Reading mutations in a nanobody against a Roadblock/LAMTOR2 domain protein

The surface this nanobody covers combines several strands, an adjoining stretch of loop and the edge of a helix. It belongs to a Roadblock/LAMTOR2 domain-containing protein from Nitrososphaera sp. Nothing here was measured: every structure and outcome is a prediction.

Target sequence: MDLVTREYESLCEGVAGLAPSIIVSAVLSRGKVLASRVRPGIFIPEGKALDKILLQLDLLVGIPRTNEKAFGKVGYVVVNHGSGDHILFPLEGGHVMVVSVAGPYTHQLIQNVQRAIQDVAVRTGQSRS

Starting nanobody: QVQLQESGGGLVQAGGSLRLSCAASGTFDDDYAIGWYRQAPGKQREWVAGISSRGTTKYADFVKGRFTISRDNAKNTVFLQMNSLKPEDTAVYYCNRIQPFNPNKTSPWGKGTQVTVSS

Structure prediction before any mutation:
């Protein structure tokens, strides 16, 4: 396991601990899961259904990033479903962090996740520019 | 509507084995998982193991390779093979559905099946 993957696993574990309403934290790269933490007893989609979802999540971050020259860097994306949210955070290297939340949360949760992401970037020498 | 019935519990000596069954009647929704849970007297119910419709398995840390969950789709039955049983495994065991993005959705619990492990 390389250093970056180990740091992403630690990030997923730390983010999962930020609130009991977080049921999944994962880091994705081009439609693949690099690291994840799924709350015990929760199952995520598998097979082709998962492949489709991962591609959709990657596009949901990637499309607004094409407008960053006009509006600045994408901070996060929220996909609101009736029973929960996917909150997507762009990472360095074209990676995406997904935080899935089943229950209420405030903007403070988003800020706490952004802080955890920044702390990993500092520790690994990956700074925001 | 799906009804789940637990069976296979009993009294066994430490180090022994039991096989629990979770038989389903009715029709299942697509792409959902079945979990085994247990509740010891005076404790909260805890997740033990789960199996997805595609056969992917997950286990709680305390299982440590002693239990194996399996699924026979032809018989609509999920099994929990419990080996190397310890007195601390004594509990009522339940099976129930697991849904990915609906942890607040409650499903009715059955009566469960008692497992008693004597030292």
């Amino acid at each position: 396991m390389d250093l970056v993957t180990r740091e992403y696993e630690s990030l997923c574990e730390g983010v999962a601990g930020l609130a009991p309403s977080i049921i999944v934290s994962a880091v994705l790269s081009r439609g693949k899961v690099l690291a994840s933490r799924v709350r015990p007893g929760i199952f995520i989609p598998e097979g082709k259904a998962l492949d489709k979802i991962l591609l959709q999540l990657d596009l949901l971050v990637g499309i607004p990033r094409t407008n960053e020259k006009a509006f600045g860097k994408v901070g996060y994306v929220v996909v609101n479903h009736g029973s929960g949210d996917h909150i997507l955070f762009p990472l360095e290297g074209g990676h995406v962090m997904v935080v899935s939340v089943a229950g209420p949360y405030t903007h403070q949760l988003i800020q706490n996740v952004q802080r955890a992401i920044q702390d990993v970037a500092v520790r690994t020498g990956q700074s925001r520019s | 509507q799906v009804q789940l019935q637990e069976s296979g519990g009993g009294l066994v000596q430490a180090g022994g084995s039991l096989r629990l069954s979770c038989a389903a009647s009715g029709t299942f929704d697509d792409d959902y998982a079945i979990g085994w849970y247990r509740q010891a007297p005076g404790k909260q119910r805890e997740w033990v193991a789960g199996i997805s419709s595609r056969g992917t398995t997950k286990y709680a840390d305390f299982v440590k390779g002693r239990f194996t969950i399996s699924r026979d789709n032809a018989k609509n039955t999920v099994f929990l093979q419990m080996n190397s049983l310890k007195p601390e495994d004594t509990a009522v065991y339940y099976c129930n559905r697991i849904q990915p993005f609906n942890p607040n959705k409650t499903s009715p619990w059955g009566k469960g099946t008692q497992v008693t492990v004597s030292s």

Numbering runs sequentially along each chain, without an antibody numbering scheme. Mutations are always in the binder, and each variant is compared with the parent, the best design up to that point. The starting design has no reliably modelled position on the target.

Problem 1. What happens with A33S in CDR1 plus S52D and R54K in CDR2?

Solution. The variant comes out behind in the prediction and is dropped. It adds a hydroxyl and an acid and exchanges one basic residue for another. Neither design docks convincingly, so contacts cannot explain the loss.

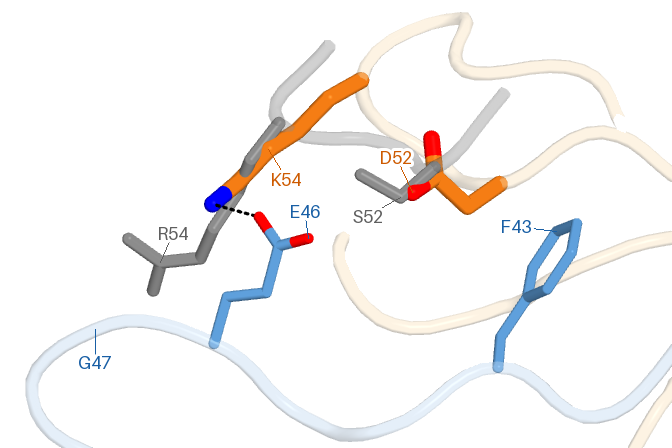
S52D and R54K near target F43, E46 and G47, with old side chains in gray, new ones in orange and target residues in blue. The close-ups each come from a single predicted structure, whose polar contacts are dashed; the text follows the consensus of the predictions, so the two can differ.

Problem 2. How does the CDR3 pair Q99L and N104R fare?

Solution. The prediction is essentially level, and the parent stays. Trading two amides for a hydrophobic and a basic side chain leaves the binder's placement unresolved.

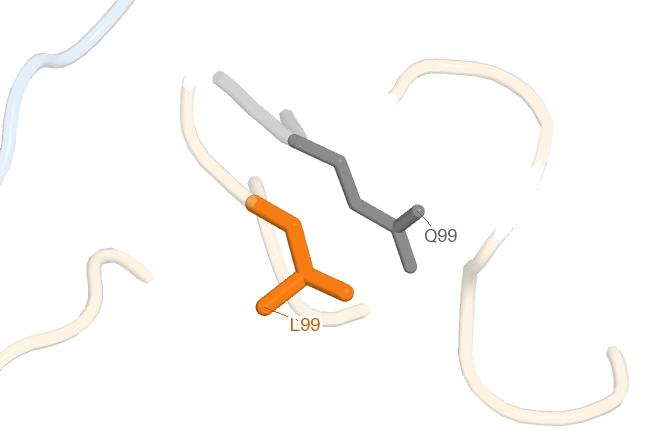
Q99L, with no target residue close enough to draw.

Problem 3. What does the CDR2 charge reversal R54E do?

Solution. It makes no real difference by the score and is not kept. The new glutamate is modelled against target E46, putting like charges together. That is usually unfavorable, but the parent offers no dependable pose for comparison.

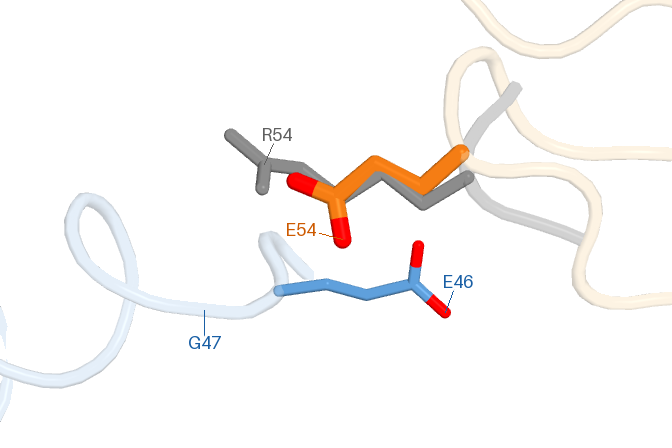
R54E beside target E46 and G47.

Problem 4. What follows from S52T in CDR2 with P100F in CDR3?

Solution. This variant is expected to be a stronger binder and becomes the parent. A defined pose emerges: binder T52 lies against target F43 and E46 and hydrogen-bonds to E46, while binder F100 rests on target F43, I44 and P45. A large aromatic ring plausibly suits this hydrophobic loop, though the two mutations share the credit.

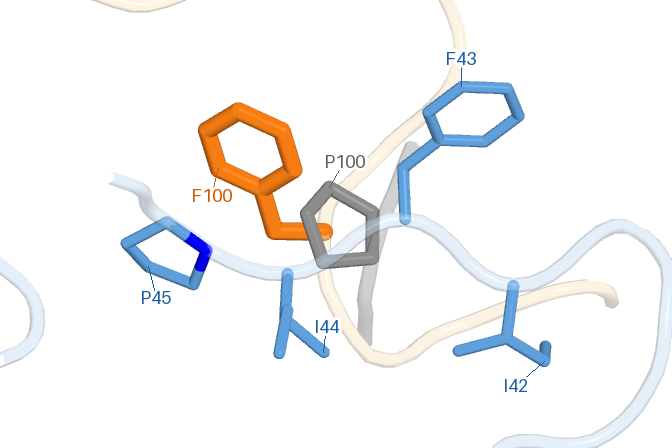
P100F beside target I42, F43, I44 and P45.

Problem 5. How do I98L, F100Y and F101Y in CDR3 compare?

Solution. Together they are inferior by the score and are discarded. In the parent, binder I98 touches target F43, and binder F100 covers the same loop. Binder F101 contacts target I23, V24, I44, P45 and H86, with a backbone-to-backbone hydrogen bond to F43. The variant loses its well-defined pose. Burying new hydroxyls may be costly, but the change of shape at binder position 98 could also be responsible.

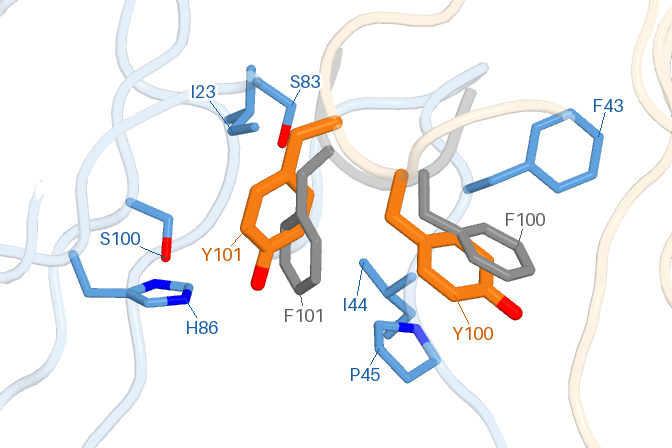
F100Y and F101Y among target I23, F43, I44, P45, S83, H86 and S100.

Problem 6. What about F100W alone?

Solution. The prediction hardly moves, so phenylalanine stays. Tryptophan meets the same target residues, F43, I44 and P45, suggesting that this pose has room for a larger ring but no use for the extra area.

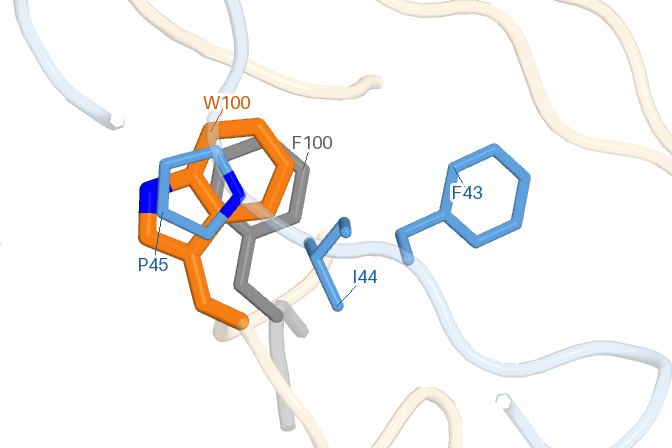
F100W against target F43, I44 and P45.

Problem 7. What is the effect of Q99Y in CDR3?

Solution. It comes out ahead in the prediction and is carried forward. The glutamine has no lasting target contact, and the tyrosine only grazes target F43. Nearby, binder P103 gains contact with target A102, binder F101 leaves target I23, and binder N102 loses a hydrogen bond to the backbone of target S83. The benefit may therefore come from reshaping CDR3.

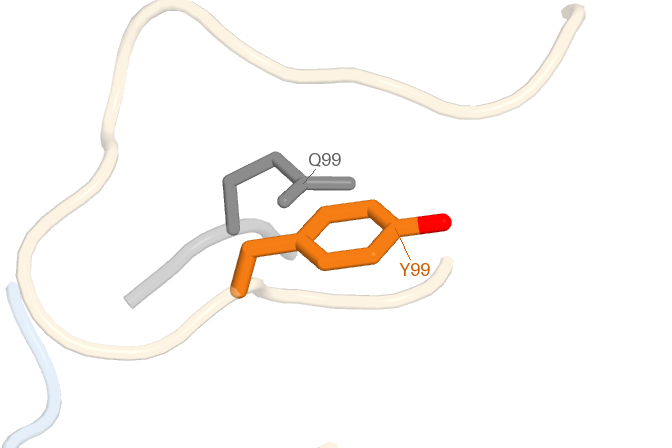
Q99Y, with no target residue within drawing range.

Problem 8. What happens with D31N in CDR1 plus N102G and S107D in CDR3?

Solution. The combination is superior by the score and becomes the parent. The mutated residues do little directly: binder position 31 goes from no stable contact to brushing target A49, position 102 gives up its contact with target S83, and position 107 stays clear.

Binder F100, however, moves off target F43 and P45 and onto I23, V24 and I42, while binder F101 leaves target V24. Glycine's flexibility may let the rings settle against the strands, but no variant separates these mutations.

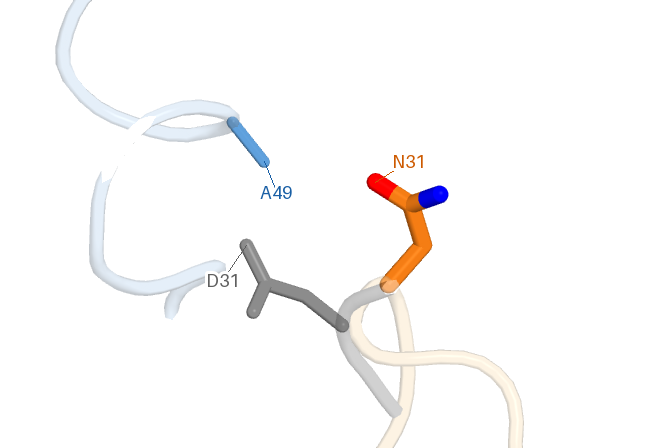
D31N near target A49, with the old binder laid onto the new pose.

Problem 9. How does CDR3 respond to F100T with F101G?

Solution. The variant is expected to be a far weaker binder and is rejected. In the parent, binder F100 sits among target I23, V24, I42, I44, H86 and S100. Binder F101 lies against target I23, H81, S83, G84, D85, H86 and A102.

The threonine reaches only target F43, I44 and P45, and the glycine makes just a backbone hydrogen bond to target S83. Binder P103 picks up target A102, but this apparently cannot replace the surface the rings bury.

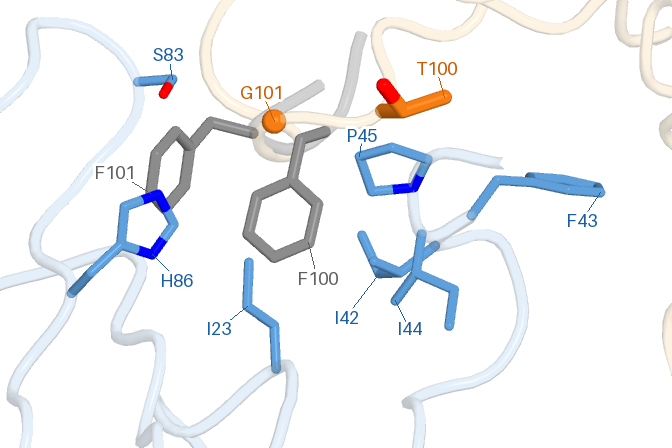
F100T and F101G among target I23, I42, F43, I44, P45, S83 and H86.

Problem 10. What does F101L do by itself?

Solution. It falls far behind in the prediction, and phenylalanine is retained. Leucine keeps target I23, S83, G84, D85 and H86 but misses H81 and A102. Binder F100 also slips from target I23 and I42 toward P45, and framework W47 of the binder loses target F43. Hydrophobicity alone seems insufficient here: a broad, flat ring probably fills the site and holds its neighbor in place.

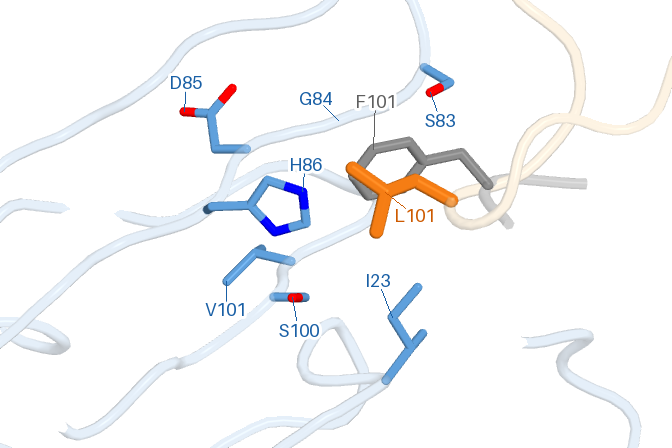
F101L among target I23, S83, G84, D85, H86, S100 and V101.

Problem 11. How does N104R fare on its own in this parent?

Solution. The variant is expected to be a stronger binder and is adopted. Neither side chain holds a contact with the target, and binder F100 even loses target I42, so the contacts do not explain the gain. The same mutation brought no improvement alongside Q99L in the starting design, which suggests that context matters.

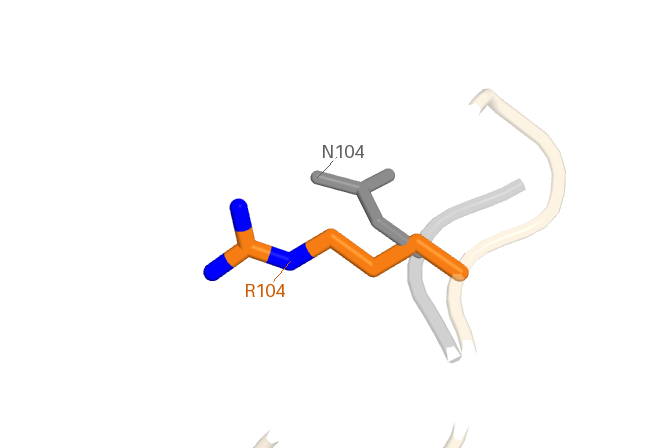
N104R, with no target residue near enough to show.

Problem 12. What comes of T56H in CDR2?

Solution. The two are about even by the score, and threonine stays. Both side chains hydrogen-bond to target E46, so either donor appears adequate.

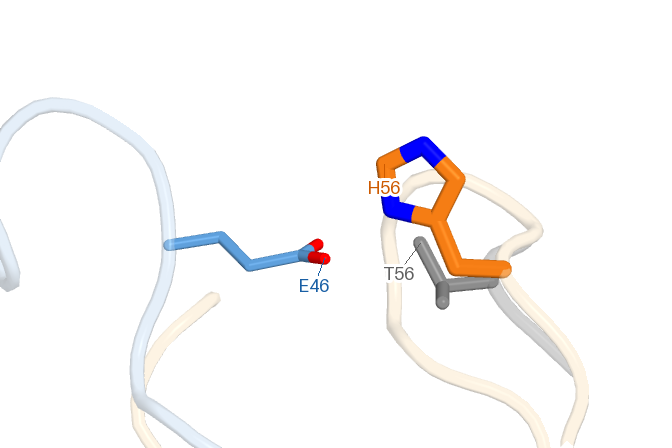
T56H beside target E46.

Problem 13. What does K58M in CDR2 change?

Solution. Predicted binding is about the same, and the mutation is not kept. Lysine hydrogen-bonds to the backbone of target I42 and leans on target F43, whereas methionine only skims I42. Binder W47 also loses target F43. These contacts appear dispensable.

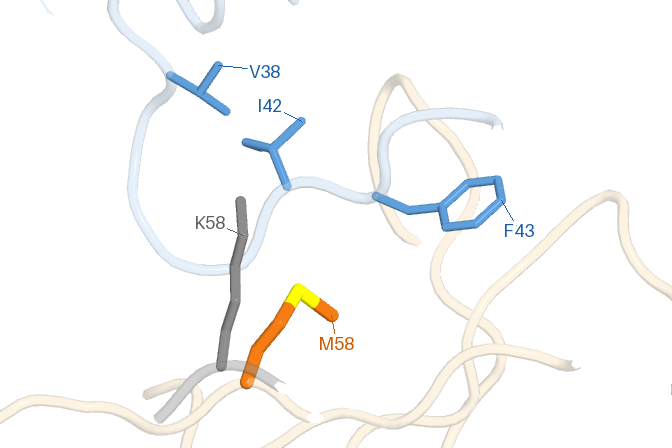
K58M near target V38, I42 and F43.

Problem 14. How does G50S in CDR2 compare?

Solution. It comes out ahead in the prediction and joins the parent. Glycine has a faint contact with target F43, and serine has no persistent one. Binder W47 and K58 both lose target F43, and the K58 hydrogen bond to target I42 disappears. Serine might steady the binder's own structure, but the contacts do not account for the improvement.

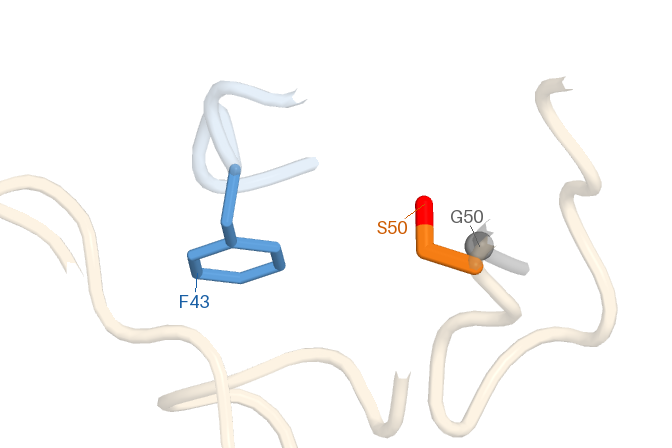
G50S near target F43.

Problem 15. What results from A33V in CDR1, T52S in CDR2 and F100P in CDR3?

Solution. The variant is far inferior by the score and is set aside. Valine touches target F43 just as alanine does. Serine loses the threonine's hydrogen bond to target E46 and its contact with F43, only brushing E46. Proline meets target F43 and P45, abandoning I23, V24, I44, H86 and S100. Undoing S52T and P100F likely drives the loss, though no single mutation can be blamed.

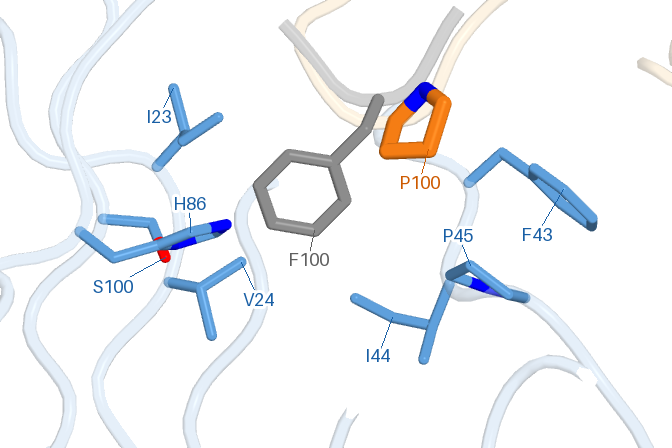
F100P among target I23, V24, F43, I44, P45, H86 and S100.

The best design overall is the variant from Problem 14, carrying D31N, G50S, S52T, Q99Y, P100F, N102G, N104R and S107D. It is predicted to be far better than the start, with a confidently modelled interface.

Final nanobody: QVQLQESGGGLVQAGGSLRLSCAASGTFDDNYAIGWYRQAPGKQREWVASITSRGTTKYADFVKGRFTISRDNAKNTVFLQMNSLKPEDTAVYYCNRIYFFGPRKTDPWGKGTQVTVSS

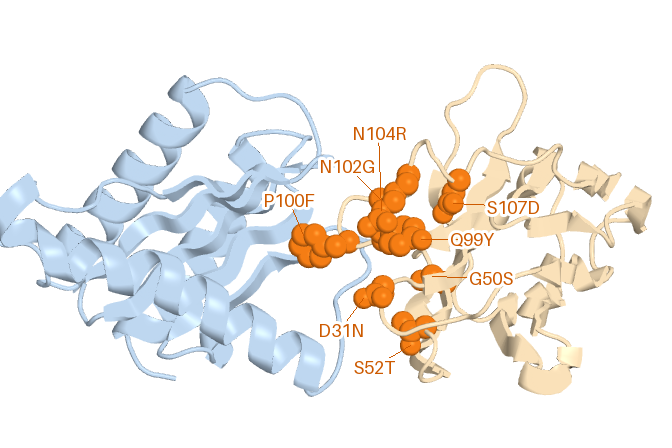
The final complex, with the target in pale blue, the binder in pale orange and side chains that differ from the start as orange spheres.

Against this target, the predictions favor a pair of aromatic rings in CDR3. Binder F100 covers target I23, V24, I44, H86 and S100, while binder F101 covers target I23, H81, the stretch from S83 to H86, V101 and A102. Phenylalanine is the best-supported choice at both positions, although tryptophan is tolerated at 100 in an earlier pose.

Along the target's loop, the favored design offers hydrogen-bond donors to E46: binder T52, and threonine or histidine at 56. Binder R54 also lies against that glutamate, binder A33 and T52 meet target F43, and binder W47 rests on target P40 and G41. Binder Y99, R104 and S50 each help despite little or no direct contact.

The predictions argue against shrinking the aromatic pair, even to leucine at binder position 101. More tentatively, since these mutations appear only in groups, they disfavor tyrosines in that pair and serine or aspartate at binder position 52.